# A minibinder for a reverse transcriptase-like protein

The starting design is a helical minibinder of 93 residues, set against a reverse transcriptase-like protein from *Brevibacillus gelatini*.

Target sequence: MLHKAYFDASYNWSNGTATLAYVIYNPKKKAIDKEIFITTTDDSNHAEWIALARLLRKLKELGIKNVIICGDNRNVIDIANGRGKGERNVSKRKIIEEYIPHFKNITFKWVARNENNEADRLSKNKKVKGVKNKIVKDTYITIPKMFDFNFKYREKKKKVIAK

Starting design: MNEPFTVEELKRLPRRVLENILEAYESGFDDPEVREAVEISDPEGLFKILARRPQFSERERAFYAEIARQLSGRPSVSKEAMIRRLKKALAQQ

Backbone model:
């Protein structure tokens, strides 16, 4: 009945990228979901907060109502518990508060780093399969000519089917 | 390594489109779904939401749907990084 989840993030200060990770354990302590995500962030606290927010969304999607959520970042755990300082934390706290009503019992618990091993490993291990290895080399977003907003077209327009 | 939505890519978009995307990031259009997608670094989700907004033209919605499709499975960009890039792209047009 009670699930347990862990989150972490690894931040690369040289290029501003972060690898976010979480793992969800069922009441029998079996991992039922492990995810990694890559994004840009401004710092490591921001990266860990996004990992937490992504985890909350996943727990809601799975219909999990009773959960303990563990992380080794005191700043992020304090924000989740309503104790964050500074203006930037207001919006982060508000997002978390919008998830909380979907749970019957939810706890945000700080844990030592050596108690967060799997989430830490996921955030640092590029070999974990769950992310497609075929990353598109060209990261450009391609604008098809049919979406050229500078192109004038006749008043009688045809429907555009999103592909 | 920070490749989606480079300033060079964004500069190629029409100014009105850039302004709409920037407004989504800064104000969330007073829409909780937009605010969530922006705050949790989910641009694929954001562009799916924009593709459903009746306030945008059919052509603009189709564009947002195509952008969401291209983003699937790619690294994302945080709210703060995206705002900086959008503002820089607008300043260079």
């Amino acid at each position: 009945m009670l699930h347990k989840a862990y989150f972490d993030a690894s931040y690369n200060w040289s290029n501003g990228t972060a690898t976010l990770a979480y793992v969800i354990y069922n009441p029998k302590k079996k991992a039922i979901d492990k995810e990694i995500f890559i994004t840009t962030t401004d710092d490591s606290n921001h990266a860990e907060w996004i990992a937490l927010a992504r985890l909350l969304r996943k727990l809601k999607e799975l219909g999990i109502k009773n959960v303990i959520i563990c992380g080794d970042n005191r700043n992020v755990i304090d924000i989740a518990n309503g104790r964050g300082k500074g203006e930037r934390n207001v919006s982060k706290r508000k997002i978390i508060e919008e998830y909380i009503p979907h749970f019957k019992n939810i706890t945000f618990k700080w844990v030592a780093r050596n108690e967060n091993n799997e989430a830490d490993r996921l955030s640092k291990n590029k070999k974990v399969k769950g992310v497609k290895n075929k990353i598109v080399k060209d990261t450009y977003i391609t604008i098809p000519k049919m979406f050229d907003f500078n192109f004038k077209y006749r008043e009688k327009k045809k429907k555009v089917i999103a592909k | 390594m920070n490749e989606p939505f480079t300033v060079e890519e964004l500069k190629r978009l029409p100014r009105r489109v850039l302004e709409n995307i920037l407004e989504a990031y800064e104000s969330g259009f007073d829409d909780p779904e937009v605010r969530e997608a922006v705050e949790i670094s989910d641009p694929e989700g954001l562009f799916k939401i924009l593709a459903r907004r009746p306030q945008f033209s059919e052509r603009e919605r189709a564009f947002y749907a195509e952008i969401a499709r291209q983003l699937s499975g790619r690294p994302s960009v945080s709210k703060e990084a995206m705002i900086r890039r959008l503002k820089k792209a607008l300043a260079q047009q």

The binder covers three regions. Its loop around Ser76 makes backbone hydrogen bonds with a target strand, Ile38 to Thr40. Its third helix and the following loop lie against target helices bearing Arg54, Arg57, Ile95 and Glu98. Its N-terminal segment and fifth helix meet a long, partly hydrophobic target loop, Ile135 to Asn150.

Each design is made from the parent sequence, the best one so far, and compared with it. All structures and binding effects are computed rather than measured, and may be mistaken.

## The long loop and the helical face

F63Y is likely, relative to the starting design, to benefit binding. In the binder's fifth helix, Phe63 rests against target Ile143 and Phe147. Tyrosine adds a hydroxyl to the ring, but the binder shifts, Tyr63 finds no steady partner, and binder Arg84 loses its salt bridge to target Asp42. The contacts do not explain the gain. F63Y enters the parent sequence.

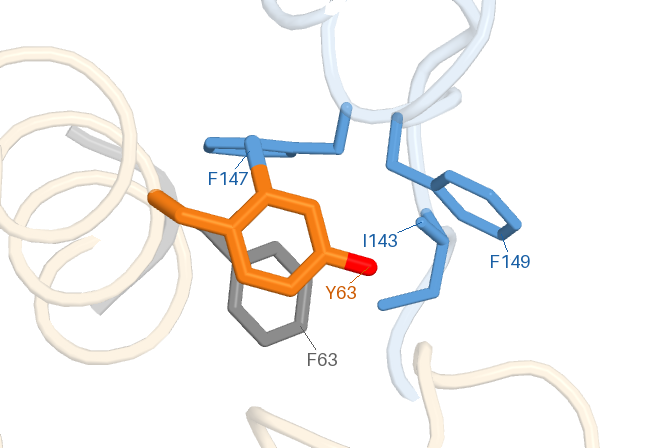
F63Y near target Ile143, Phe147 and Phe149, with the old side chain gray, the new one orange and target residues blue. Each close-up shows one of several predicted models, with close polar atoms joined by dashes; only those that persist from model to model count as bonds in the text.

In this model, L13Y, D42Y, P75I and E80D together appear to leave the binder far worse at binding. In the parent, binder Asp42 pairs with target Arg57, and binder Pro75 lies against target Ile38. Binder Glu80 sits near the like-charged target Asp42, while Leu13 has no lasting contact. The variant cannot be placed reliably. Losing a salt bridge or a loop-stiffening proline could be responsible, but neither is tested alone. The parent is kept.

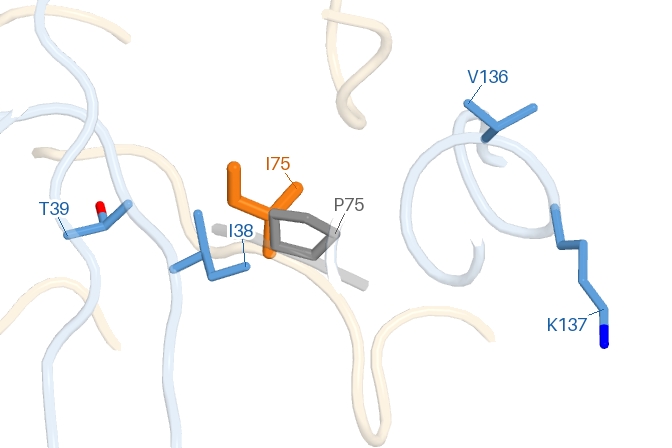
P75I near target Ile38, Thr39, Val136 and Lys137.

Evaluating F5Y, R35G, Y63L and R85E suggests much poorer binding, and the set is dropped. These binder positions make little contact in the parent: Arg35 lies near the like-charged target Lys94, and Arg85 grazes target Thr40. The variant has no dependable pose to examine, though a flexible glycine might destabilize the third helix.

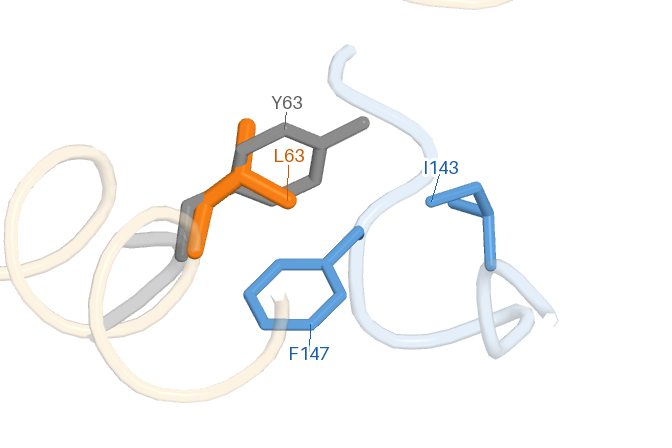
Y63L, overlaid on the earlier pose, with target Ile143 and Phe147.

The predicted affinity conferred by E9Q, S41L, Y63F and P75E trails far behind that of the parent, which stays. Binder Glu9 and Tyr63 have no steady partners, and Pro75 touches target Ile38. Binder Ser41 fits against target Thr39 and Ile50 and hydrogen-bonds to Thr39. Leucine is bulkier and lacks a hydroxyl, so it may fit poorly here. However, the set also undoes F63Y, and its placement is too uncertain to assign a cause.

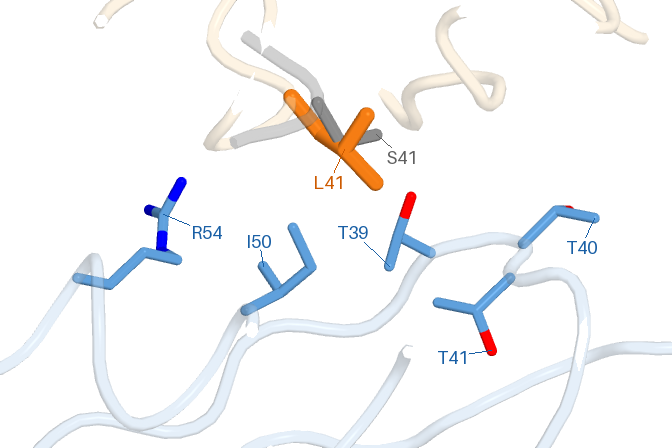
S41L among target Thr39, Thr40, Thr41, Ile50 and Arg54.

Next to the parent sequence, the variant with R35M and D42M is predicted to bind far worse. No convincing pose emerges. Uncharged methionines would remove both the possible repulsion between binder Arg35 and target Lys94 and the salt bridge between binder Asp42 and target Arg57. The bridge may matter more. Neither edit is retained.

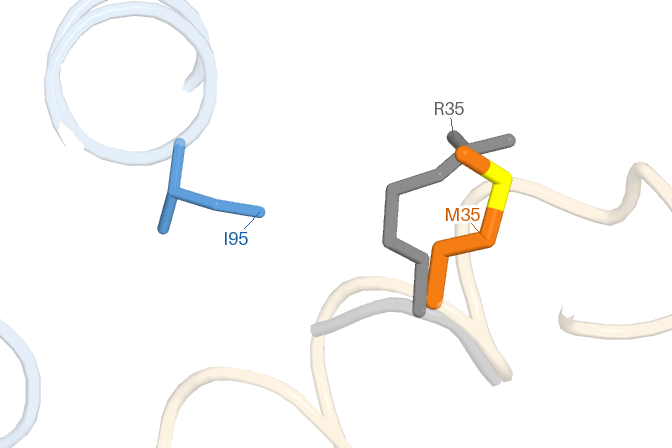
R35M, overlaid on the earlier pose, with target Ile95.

F5L, E39N, E44Y and Q70N together are likely to be highly detrimental to binding, and are discarded. In the parent, binder Glu39 leans on target Ile95 and binder Gln70 brushes target Lys137; the other two positions lack steady contacts. Asparagine shortens both contacting side chains and is less suited to helices, a possible reason why the variant has no reliable placement.

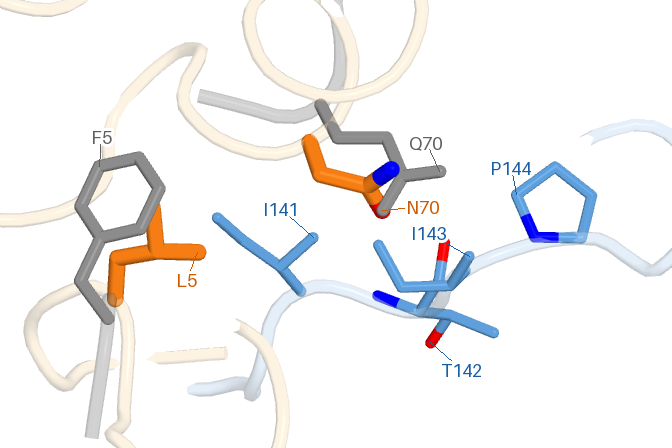
Q70N and F5L, overlaid on the earlier pose, with target Ile141, Thr142, Ile143 and Pro144.

## The fifth helix and the strand edge

In this model, E66F appears to leave the binder about as good at binding as before. Neither glutamate nor phenylalanine holds a target contact from this fifth-helix position. A shift brings binder Met1, Phe5 and Tyr63 against target Thr17, Ile143 and Met146, respectively, showing that added contacts need not improve a prediction. The parent keeps Glu66.

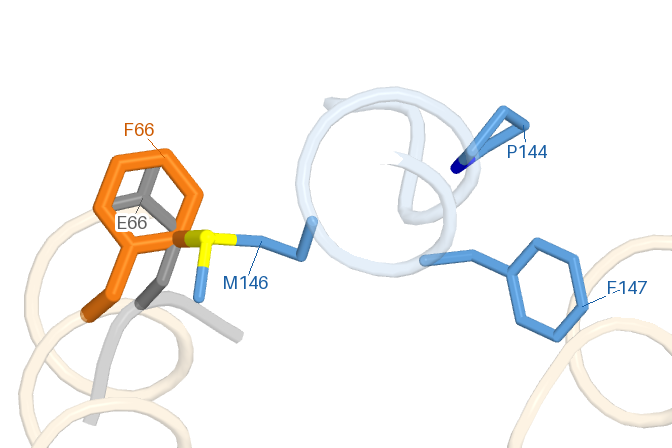
E66F near target Pro144, Met146 and Phe147.

The prediction for S76D suggests poorer binding. Binder Ser76 pairs its backbone with target Ile38 and Thr40, and its hydroxyl bonds to Thr39 and the Ile38 backbone. Aspartate gains a salt bridge to target Arg54 but gives up the hydroxyl's bonds and the Thr40 pairing. Binder Tyr63 and Ser78 also gain contacts as the pose shifts. Hydrogen bonding along the strand seems more valuable than these additions, and serine stays.

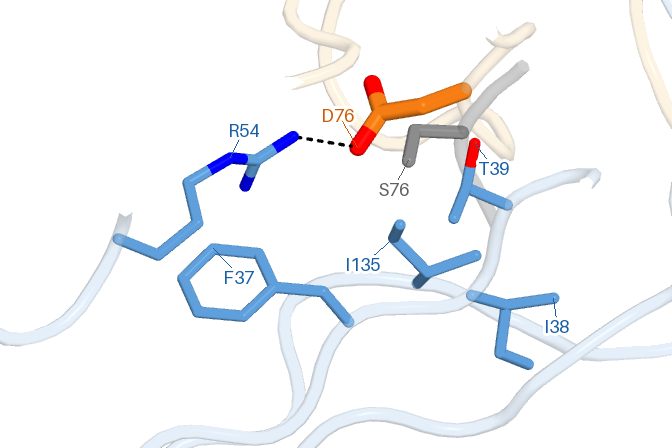
S76D near target Phe37, Ile38, Thr39, Arg54 and Ile135.

The modelled affinity with E58Y falls far below that of the parent sequence, so the edit is dropped. Neither residue at this fifth-helix position engages the target steadily. The binder moves, its Glu3 leaving target Thr40 while its Ser78 gains a hydrogen bond there. These small changes do not account for so large a loss.

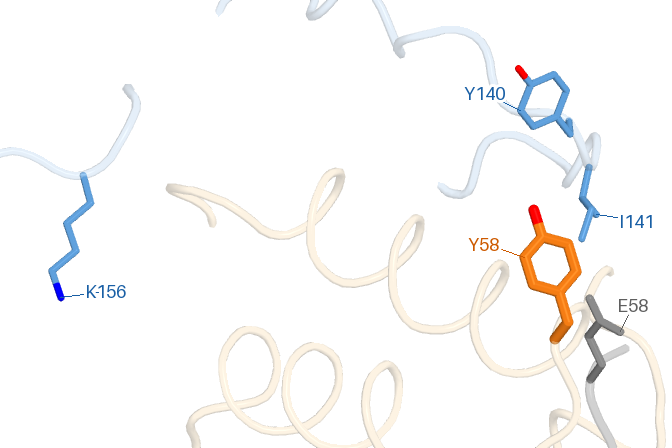
E58Y with target Tyr140, Ile141 and Lys156.

Compared with the parent, the design carrying E66R, Q70L, S76T and V77I is expected to bind better. Binder Arg66 reaches target Pro144, whereas Glu66 had no partner. Binder Leu70 trades glutamine's slight contact with target Lys137 for packing against Ile141 and Pro144, a nonpolar surface suited to leucine.

At the strand, binder Thr76 keeps both backbone pairings and the hydroxyl bond to target Thr39. Binder Ile77 makes a backbone bond to Thr39, which valine only grazed. The shifted pose also brings binder Pro4, Phe5 and Glu9 onto the long loop, though Glu3 leaves target Thr40. No single edit can be credited, and all four join the parent sequence.

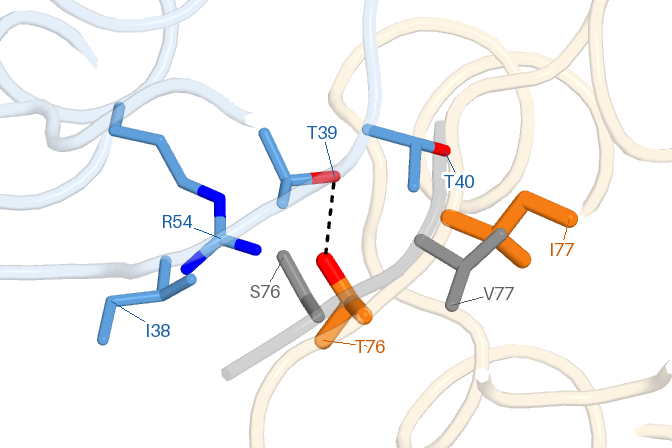
S76T and V77I beside target Ile38, Thr39, Thr40 and Arg54.

## The N-terminal segment and the loop after the fifth helix

F5Q with R84Y is likely to be strongly detrimental to binding. In the current parent, binder Phe5 rests on target Ile143, and binder Arg84 again pairs with target Asp42. The variant adopts a different pose in which neither new residue holds a contact. Polar glutamine plausibly suits isoleucine poorly, and tyrosine cannot supply arginine's charge. Both edits are rejected.

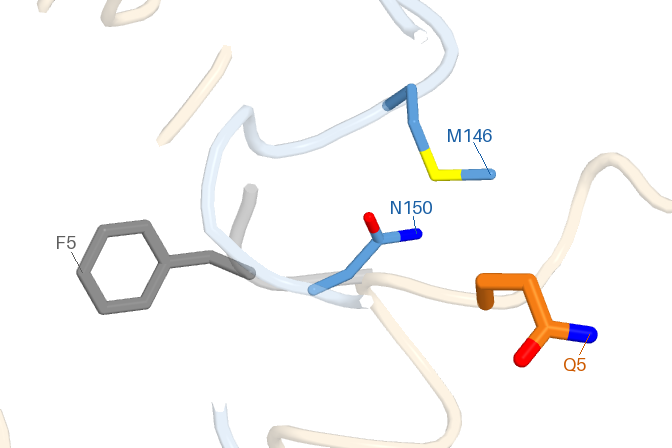
F5Q, with the old binder overlaid on the new pose, and target Met146 and Asn150.

In this model, E9R, E60D, G73H and R74K appear to leave the binder much worse at binding. Binder Glu9 contacts target Thr142 and bonds to the Ile143 backbone; arginine meets target Phe147 instead. The shorter binder Asp60 loses target Met146. Binder Arg74 lies along target Lys137 and Ile141 and bonds to the Thr139 backbone, whereas lysine only skims the loop. Binder His73 gains a backbone bond to target Asp138, but binder Pro4, Phe5 and Pro14 lose their packing. The hold on the long loop seems broadly weakened, and the parent stands.

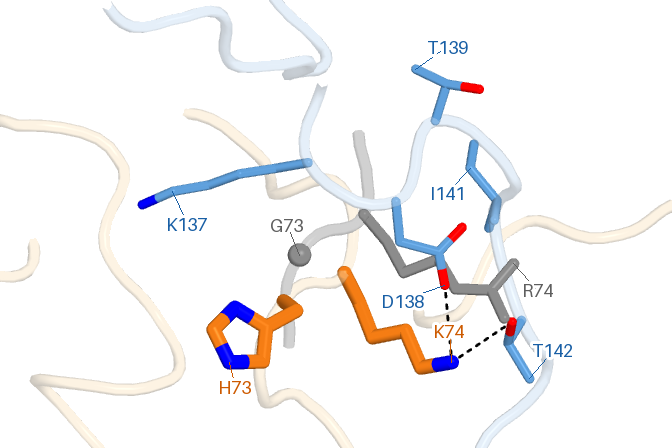
R74K and G73H near target Lys137, Asp138, Thr139, Ile141 and Thr142.

Evaluating E3W with E80M suggests better binding. Binder Glu3 only brushes target Tyr140, but Trp3 spreads across target Thr17, Ile38, Thr39 and Thr40, whose methyl-bearing side chains can suit a broad ring. Binder Met80 makes no steady contact, yet removes a negative charge near target Asp42. Elsewhere, binder Leu13 gains target Ile143, while binder Pro4 and Ile40 each lose a packing contact and Glu36 loses a salt bridge to target Arg57. New packing, reduced repulsion or both may explain the gain. Both edits are carried forward.

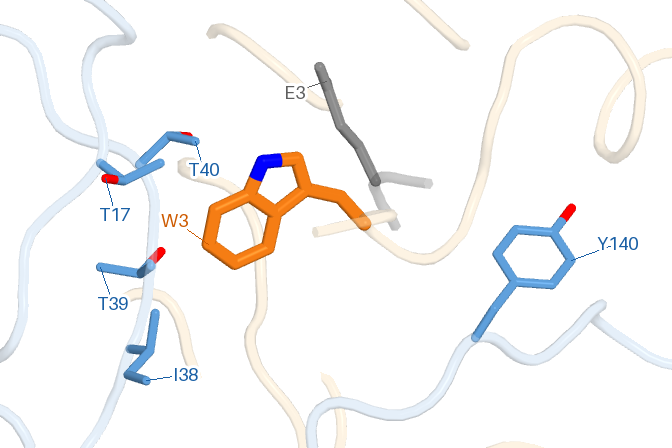
E3W near target Thr17, Ile38, Thr39, Thr40 and Tyr140.

The computed affinity with L10Q, R12H, R59N and R74F lags far behind the parent's. Binder Leu10 and Arg12 touch the long loop only lightly, but Arg59 rests on target Phe149, and binder Arg74 hydrogen-bonds to target Thr139 while lying against Lys137 and Ile141. None of the replacements keeps a steady contact. The shifted binder also loses packing at Asn2, Phe5 and Glu9, despite gains at Leu13 and Ile40. Phenylalanine's inability to reproduce arginine's hydrogen bonds may contribute. The set is dropped.

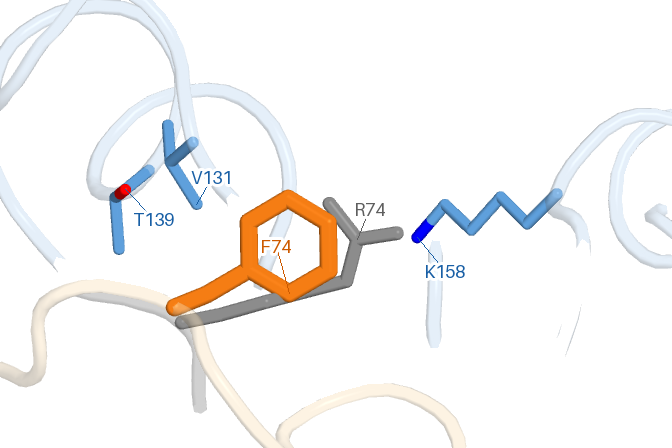
R74F, with the old binder overlaid on the new pose, and target Val131, Thr139 and Lys158.

Next to the parent sequence, the design with W3Q and D42Q is predicted to bind far worse. It removes the binder's ring from the target strand and neutralizes the partner of target Arg57. Either loss could explain why no trustworthy pose is found, and neither edit is kept.

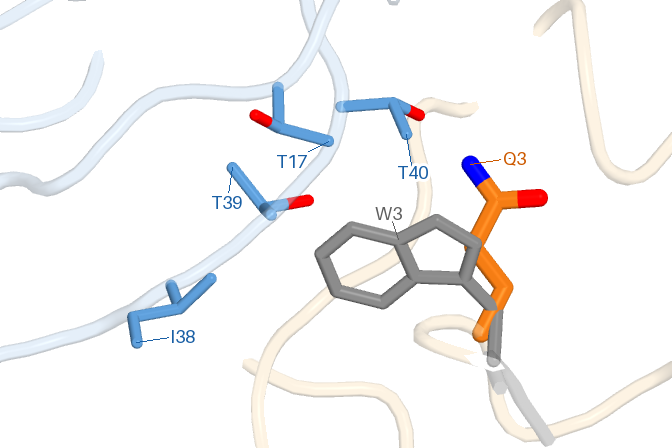
W3Q, overlaid on the earlier pose, with target Thr17, Ile38, Thr39 and Thr40.

## The whole interface

The best design carries E3W, F63Y, E66R, Q70L, S76T, V77I and E80M. Its interface is modelled with confidence, and its predicted binding is far better than that of the starting design.

Final sequence: MNWPFTVEELKRLPRRVLENILEAYESGFDDPEVREAVEISDPEGLFKILARRPQFSERERAYYARIARLLSGRPTISKMAMIRRLKKALAQQ

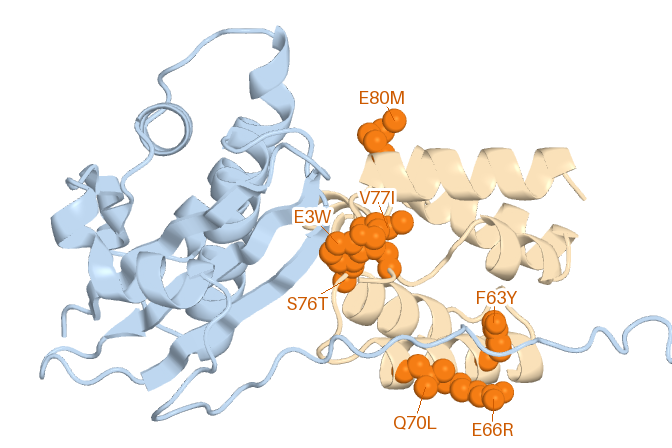
The final complex, with the target pale blue, the binder pale orange and side chains that differ from the start as orange spheres.

At the target strand, the predictions favor backbone pairing supported by a small hydroxyl side chain, serine or threonine, at binder position 76. Aspartate does worse there despite its salt bridge. They also favor tryptophan at binder position 3 together with an uncharged residue at 80. On the helical face, the favored designs keep a small polar Ser41 in the binder and an acidic Asp42 opposite target Arg57, although neither is varied alone.

Along the long loop, the predictions favor nonpolar packing around target Ile143 and Pro144, supplied by binder Phe5, Leu13, Ile67 and Leu70, with hydrogen bonds from binder Glu9 and Arg74. Binder Tyr63, the only gain isolated as a single edit, does both jobs in the final model, touching target Met146 and bonding to the Pro144 backbone. The predictions argue against combinations that strip away these rings, charges and hydrogen bonds. They also disfavor tyrosine at binder position 58, a reminder that a position without a steady contact is not necessarily free to change.